User: The target is a ubiquitin-like domain-containing protein from Cryptosporidium: MCEKKGLNLPPKNEELKREEKESMQGESLTLRLHFRDGEECMEEIAVKSSTEVGFVKLQVAGLKGVSAKYIKLFHNGKEMINPMSLCDHVGVSPPTADLDVYICKRDT

The starting design is a 75-residue minibinder: SGEDELIIRILTIMYEQREVTIRVFRKLARSGSEEEERLRRRWLRRMRRSYEFARRKNLDPKIIRLLEELIRILQ

Computed backbone of the complex, before any changes:
């Protein structure tokens, strides 16, 4: 009577692995980085929608010669946080996304 | 390795900018929507993986303690 119920359930680890693989593969995404400190400018970088916000801050740090700890990224007025992927933020999706970049180093 | 050093640098930035992350995670933990529950579970898995990496590489105790707190918030 209780035999074979639930027999074909996928393993927990397989569902988790599939979700992680899909997140890591991400589609190509061009970021338009609008620097809002001093003379305004725009830079483009190529990333994946699955790219982490922290990695983008590292790339910006290299481009501008500053420590990444001073860099904040915003999309539509909302701050993006380091552990999230770009695509975890509403409205950030291929083929392009516009981010506002603030470098808050002036008081140091 | 080069990949490990990149991960360490990203975790260091996360620590340095931890206040906003803690605030967002607390807000997410209080949500009941189906989509926010899926996001919470995904971030919890990512924080656990980062915690395992930080413990394995014996990173700065401040980073390890932050990851423990973030995991506690999302559980």
């Amino acid at each position: 009577m209780c035999e074979k119920k639930g027999l074909n359930l996928p393993p927990k680890n397989e569902e988790l692995k599939r979700e992680e693989k899909e997140s890591m593969q991400g589609e190509s995404l061009t970021l338009r980085l609008h620097f809002r400190d001093g003379e305004e400018c725009m830079e483009e970088i190529a990333v994946k929608s699955s790219t982490e916000v922290g990695f983008v801050k590292l790339q910006v740090a290299g481009l501008k010669g500053v420590s990444a700890k001073y860099i904040k990224l915003f999309h539509n007025g909302k701050e993006m946080i380091n552990p999230m992927s770009l695509c975890d933020h509403v409205g950030v999706s291929p083929p392009t996304a516009d981010l506002d970049v603030y470098i808050c180093k002036r008081d140091t | 390795s080069g990949e490990d050093e990149l991960i360490i640098r990203i975790l260091t930035i996360m620590y340095e900018q931890r206040e906003v992350t803690i605030r967002v995670f607390r807000k997410l933990a209080r949500s009941g929507s189906e989509e926010e529950e899926r996001l919470r579970r995904r971030w919890l898995r990512r924080m656990r993986r980062s915690y395992e990496f930080a413990r394995r590489k014996n990173l700065d105790p401040k980073i390890i303690r932050l990851l423990e707190e973030l995991i506690r918030i999302l559980q």

Where do they meet?

Model: Binder helix 1 lies across target F55, L58, K69 and the loop around I81 and P83, while helix 2 reaches target M84, S85 and D88. All structures and outcomes here are computed predictions, with no experimental measurement behind them.

User: Each step alters the best design so far. What does the binder swap R42D do?

Model: R42, on helix 2, forms a salt bridge with target D88. With aspartate, the modelled interaction gets much weaker. No reliable pose emerges, but replacing an attraction with two neighbouring negative charges is a likely cause.

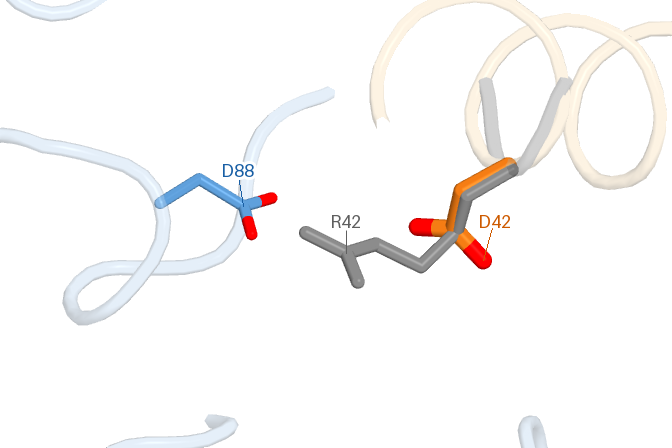
R42D laid onto the earlier pose near target D88, with the old side chain gray, the new one orange and target residues blue. These views use one predicted model apiece and draw its polar contacts as dashes; the discussion ignores those that don't recur across predictions.

User: What about R46L with R49V?

Model: On helix 2, R46 hydrogen-bonds to target S85 and pairs with D88, while R49 grazes target E20. Predicted binding is greatly reduced, and the binder's placement is uncertain. Losing the polar contacts may matter, though the swaps are not separated.

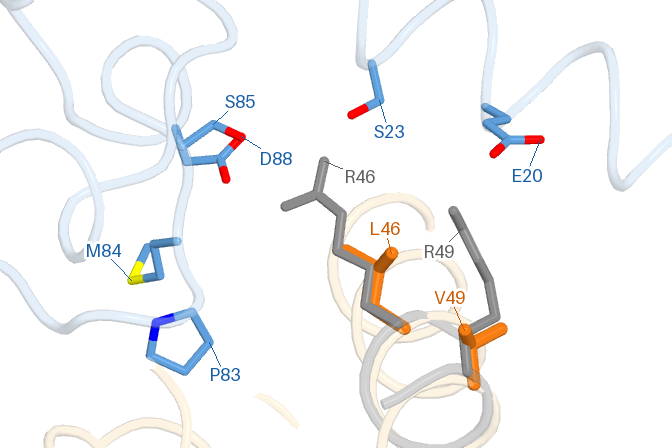
R46L and R49V with target E20, S85 and D88.

User: And R9M with Q17D?

Model: On helix 1, R9 rests against target L58. Q17 hydrogen-bonds to target K57 and N82 and the backbone of K69 and I71. This pair is far inferior by the score. M9 still meets target L58, and D17 forms a salt bridge with target K57 but sits near the negative E79. Binder I10 also loses some packing, and R46 switches from target D88 to E52. Plausibly, the shorter aspartate cannot replace an amide that donates hydrogen bonds.

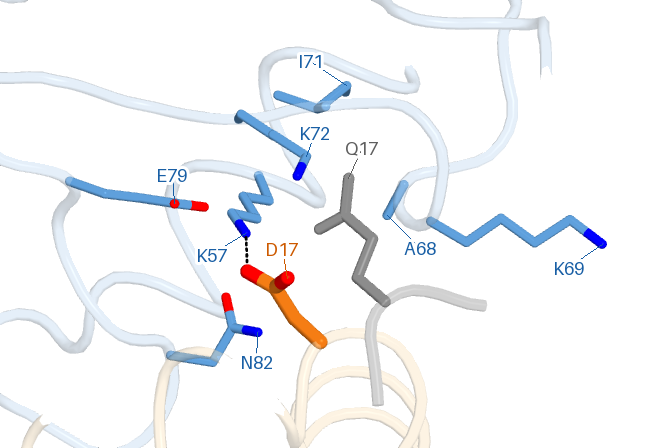
Q17D with target K57, K69, I71, E79 and N82.

User: How do L6V and Q17I fare?

Model: L6 leans on target F55, and Q17 holds its hydrogen-bond network. The swaps are predicted to impair binding severely, leaving no dependable pose. Isoleucine has no side-chain amide and valine reaches less far than leucine, so either could contribute.

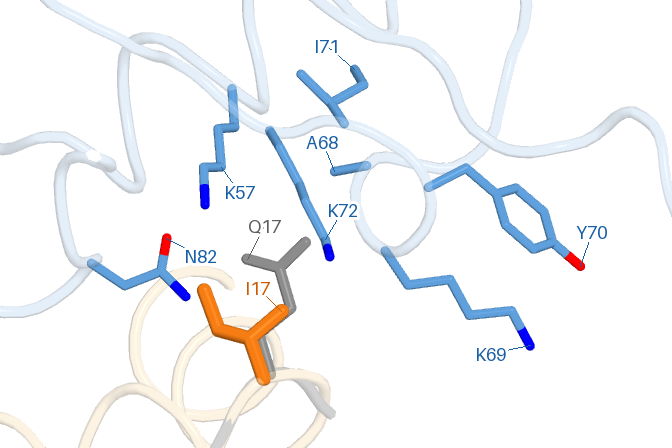
Q17I laid onto the earlier pose beside target K57, K69, I71 and N82.

User: What happens with T21F?

Model: T21, on helix 1, sits against target P83. The modelled interaction becomes far weaker. There is no trustworthy pose to inspect, but a phenyl ring may be too bulky this close to the loop.

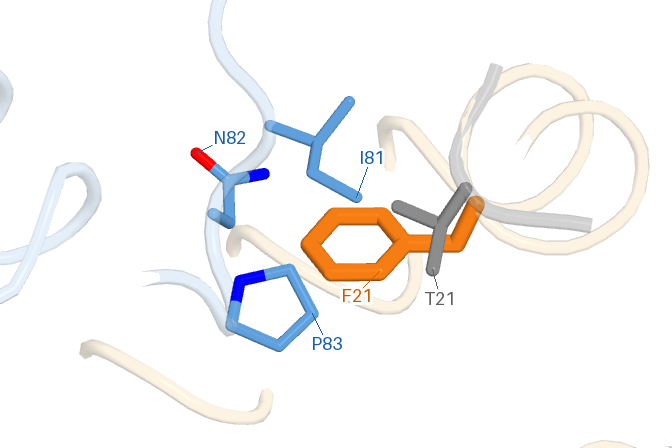
T21F laid onto the earlier pose beside target I81, N82 and P83.

User: And Q17Y with F25I?

Model: Q17 bonds to target side chains and backbone, while F25, further along helix 1, covers target I81. Predicted binding is sharply reduced, with no settled placement. Tyrosine may not fit the glutamine's site, and isoleucine may cover less of the loop.

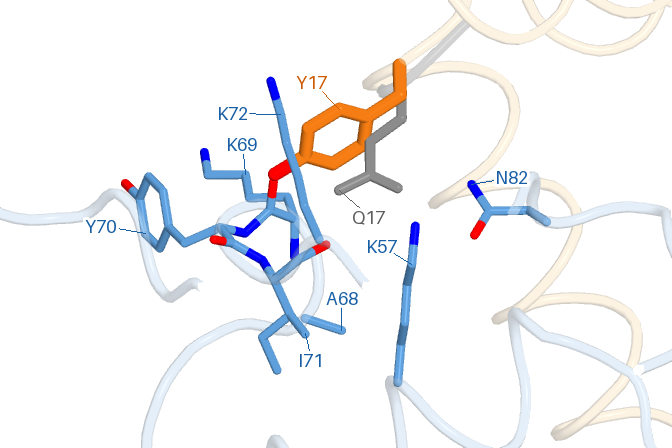
Q17Y laid onto the earlier pose among target K57, K69, I71 and N82.

User: What do R46M and R49L do?

Model: R46 engages target S85 and D88, and R49 only skims target E20. The variant is inferior by the score. The pose shifts, and neither new residue keeps a steady contact, suggesting that polar bonds are given up with nothing in return.

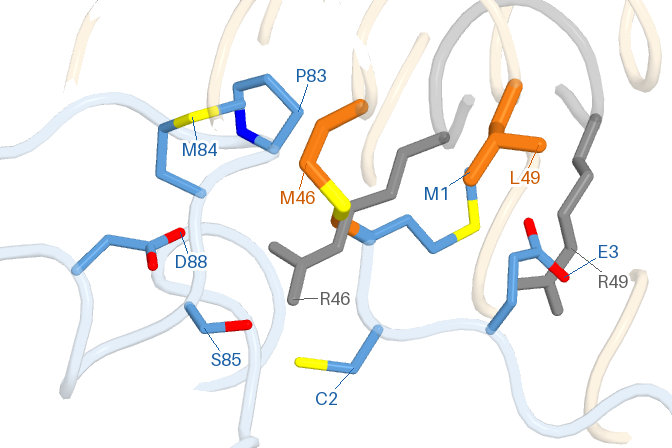
R46M and R49L with target P83, M84, S85 and D88.

User: How about L39H with R49K?

Model: L39, on helix 2, lies against target D88, and R49 has its faint contact with target E20. The modelled interaction gets much weaker. H39 scarcely reaches target D88, and K49 has no stable partner. Lost packing may contribute, but these small changes do not readily explain so large a drop.

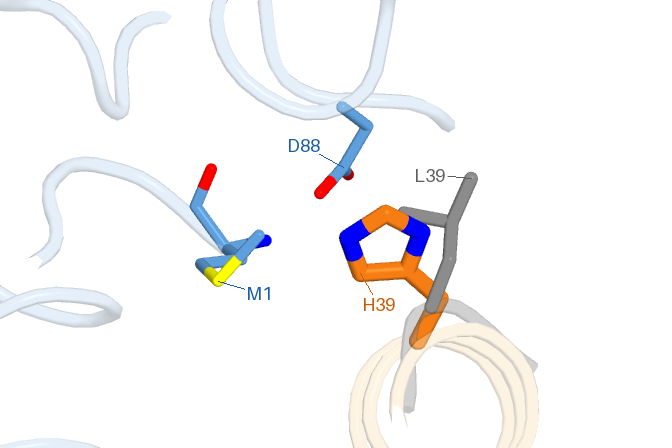
L39H with target M1 and D88.

User: And M14E with E16I?

Model: On helix 1, M14 contacts target P83 and E16 contacts target K69. Together the swaps are predicted to impair binding greatly. The binder moves, E14 has no lasting contact, and I16 just brushes target K69 and N82. Binder I13 also loses its backbone hydrogen bond with target N82. Both matches seem poorer, with a charge offered to proline and a hydrocarbon to lysine.

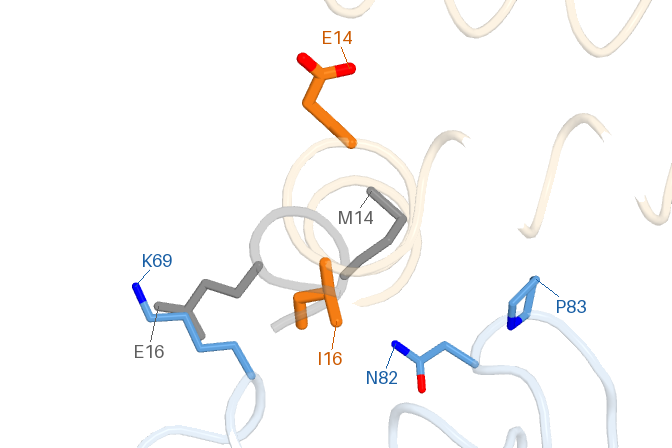
M14E and E16I with target K69, N82 and P83.

User: What does R46G do alone?

Model: It removes the side chain that reaches target S85 and D88. Predicted binding is reduced. G46 makes no steady contact and the pose shifts, although binder I13 gains packing against target N82. The likely cost is the unreplaced contacts, perhaps along with glycine's tendency to loosen helices.

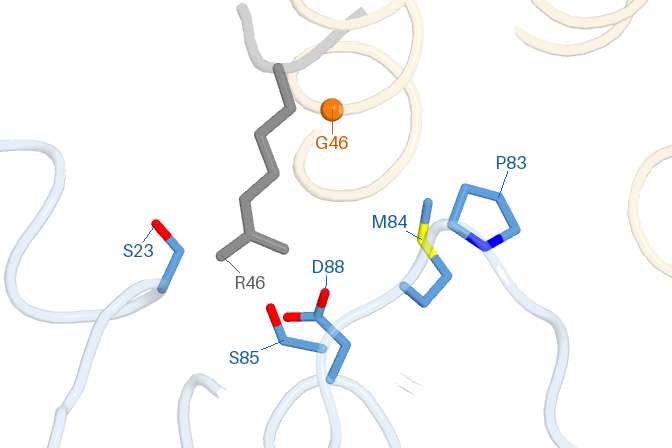
R46G with target P83, S85 and D88.

User: And V20I?

Model: V20, on helix 1, touches target E79 and I81. Predicted binding is essentially unchanged, so the swap is not kept. I20 meets the same residues in a shifted pose, and its extra carbon apparently adds little.

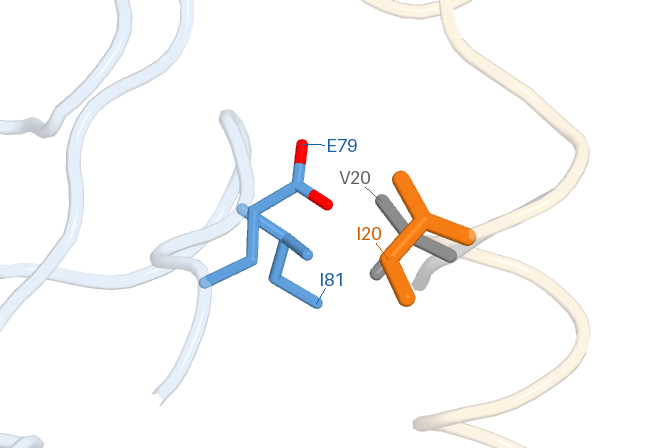
V20I with target E79 and I81.

User: What about R9V with R46N?

Model: R9 lies along target L58, and R46 bonds to target S85 and D88. By the score, the result is far inferior. In a shifted pose, V9 hardly reaches target L58, and N46 only grazes target P83, M84 and D88. Binder R42 gains packing against target D88, but binder I13 leaves target L58. Both replacements may simply be too short.

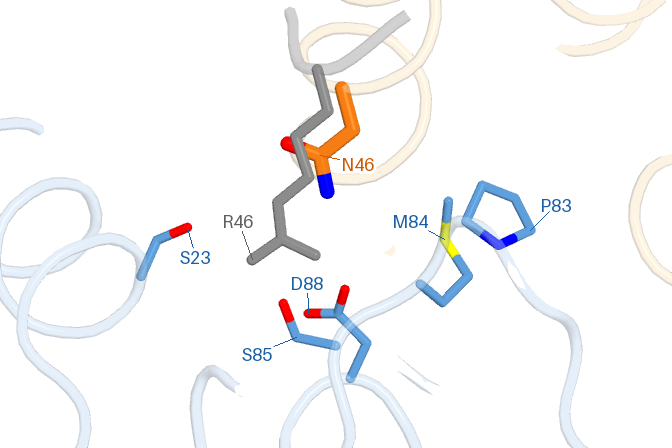
R46N with target P83, M84, S85 and D88.

User: What does Q17I do by itself?

Model: Q17 links to target K57, N82 and the backbone of K69 and I71. The modelled interaction gets far weaker, and no pose is convincing. This swap therefore suffices for a large loss without L6V, probably because the side chain cannot hydrogen-bond. The start remains the best design so far.

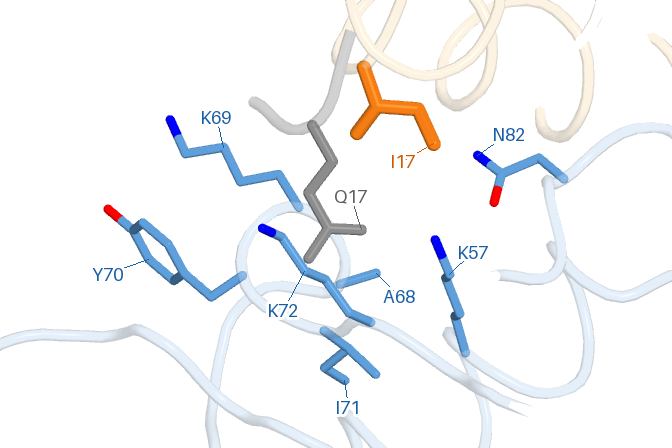
Q17I with target K57, K69, I71 and N82.

User: How do I7K and I13L fare?

Model: Both are on helix 1. I7 has no steady target contact, while I13 touches target L58 and A68 and has a backbone hydrogen bond with N82. Predicted binding is improved, and both swaps are carried forward. L13 keeps those contacts and adds packing against target G54, K69 and N82, while K7 stays unengaged. Binder Q17 trades its bonds to target K57 and K69 for E79 and the M80 backbone, and binder E16 leaves target K69. Leucine's shape may fit better, though K7 could also contribute.

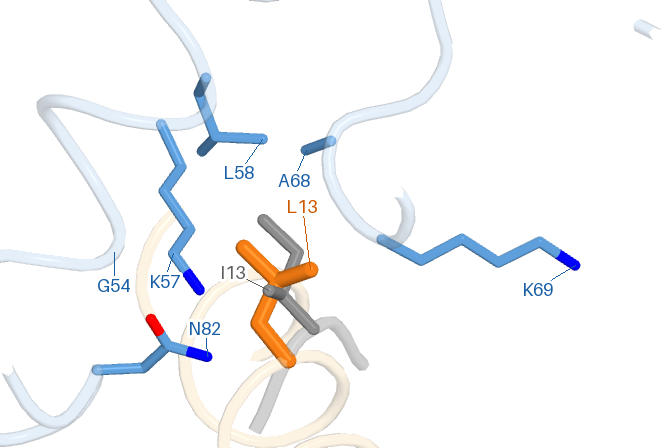
I13L with target G54, L58, A68, K69 and N82.

User: On that design, what do R9K and I10F do?

Model: R9 touches target L58, and its neighbour I10 touches target G54 and F55. The modelled interaction gets weaker. K9 keeps its partner, and F10 additionally reaches target E52, N82 and P83. However, binder F25 and W43 lose target I81, and binder L13 loses packing against target N82. The ring may gain its contacts at the expense of others.

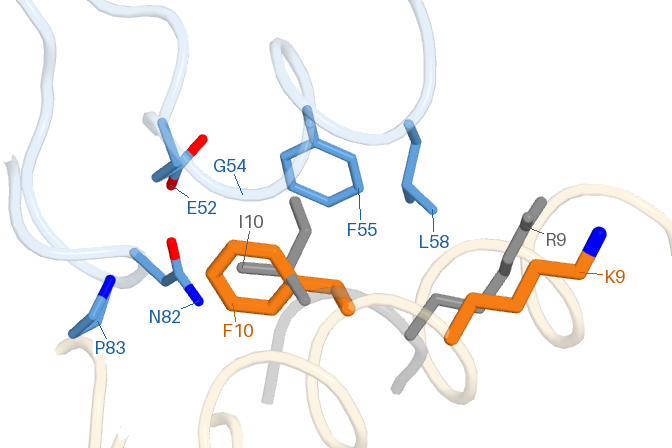
R9K and I10F with target E52, G54, F55, L58, N82 and P83.

User: And I10F alone?

Model: I10 again starts against target G54 and F55. This swap is predicted to impair binding even without R9K. F10 makes the same wider contacts, binder F25 and W43 again lose target I81, and binder M47 loses target P83. Extra bulk here probably disturbs how both helices sit on the loop, and I10 stays.

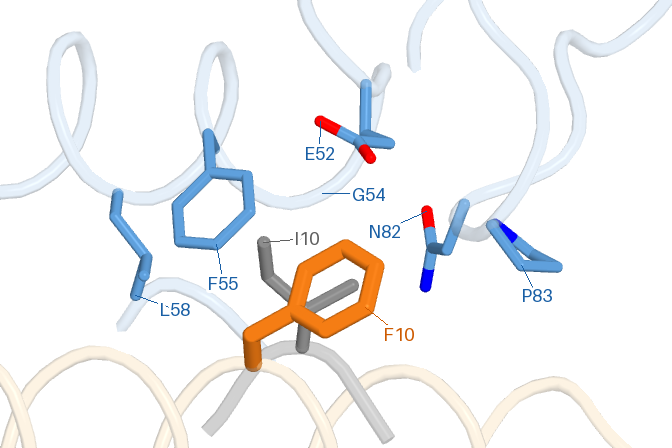
I10F with target E52, G54, F55, N82 and P83.

User: What happens with W43M?

Model: W43, on helix 2, lies against target I81, M84 and D88 and hydrogen-bonds to D88. Methionine is superior by the score and joins the best design so far. M43 touches only target M84. Elsewhere, binder L13 and Q17 pick up target K57, and binder E16 regains target K69. L13 gives up target L58 and the backbone bond with N82, and Q17 releases target E79. A smaller, flexible side chain may let the helices settle better, but the contacts offer no clear explanation.

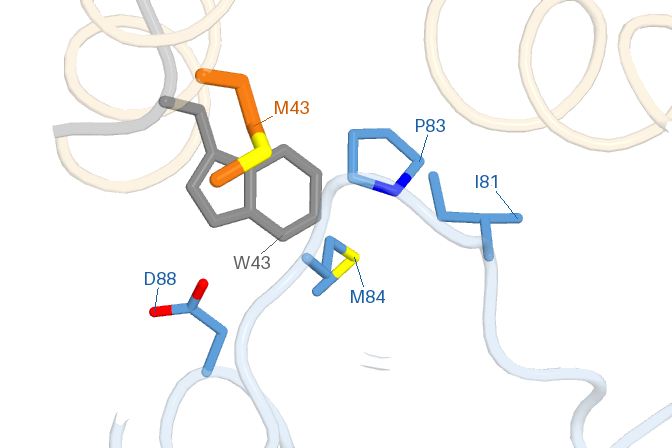
W43M with target I81, P83, M84 and D88.

User: How about V20Y with E35W?

Model: V20 meets target E79 and I81, while E35, on helix 2, has no regular target partner. The modelled interaction stays about as strong, and neither swap is kept. Y20 retains the packing and hydrogen-bonds to the target E79 backbone, while W35 remains unengaged. Binder R46 loses its salt bridge and L13 loses target N82, so gains and losses may cancel.

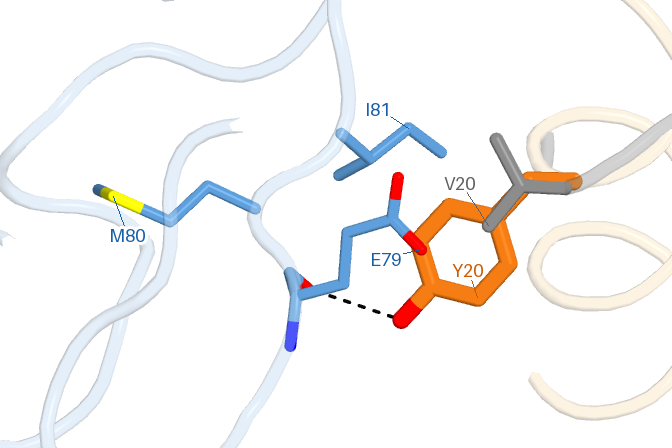
V20Y with target E79, M80 and I81.

User: And R46W?

Model: R46 now hydrogen-bonds to target S85 and the P83 backbone, and pairs with D88. Predicted binding is about unchanged, so arginine stays. W46 lies against target E52 and P83 and hydrogen-bonds to E52, while binder M43 gains target P83. These contacts seem to compensate, suggesting that the position needs good contact more than it needs a charge.

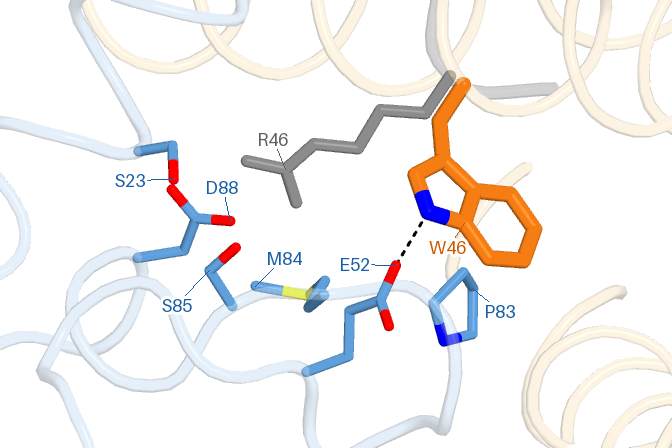
R46W with target E52, P83, S85 and D88.

User: Which design is best overall?

Model: The one carrying I7K, I13L and W43M. Its predicted binding is greatly improved over the start, and its interface is modelled with confidence: SGEDELKIRILTLMYEQREVTIRVFRKLARSGSEEEERLRRRMLRRMRRSYEFARRKNLDPKIIRLLEELIRILQ

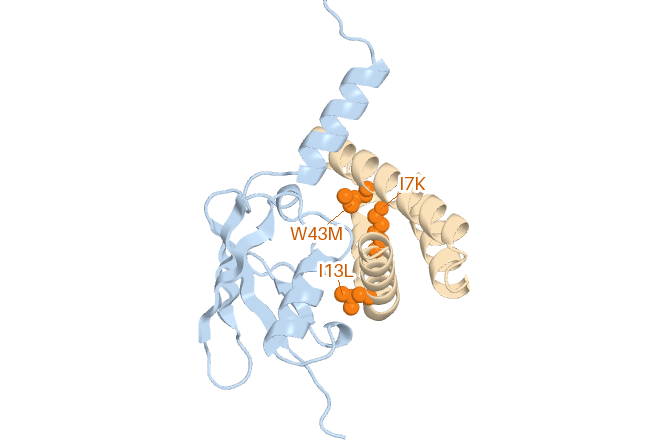
The whole final complex, with the target pale blue, the binder pale orange and the side chains changed by I7K, I13L and W43M as orange spheres.

User: What does this target want from a binder?

Model: On binder helix 1, the predictions favor Q17, bonding to target K57, N82 and nearby backbone, surrounded by closely fitted packing. That means L6 and I10 against target F55, L13 (tested only with K7) by target G54 and A68, and M14 and a small T21 against target P83. Binder position 20 is more forgiving, accepting isoleucine or, alongside W35, tyrosine.

On helix 2, they favor a positive R42 facing target D88, with L39 and a flexible M43 against target M84. Binder position 46 does best with a large side chain that can hydrogen-bond, either arginine or tryptophan.

The predictions argue against an acid at binder position 42, phenylalanine at 10 or 21, replacing Q17, or removing the contacts at 46 without supplying others.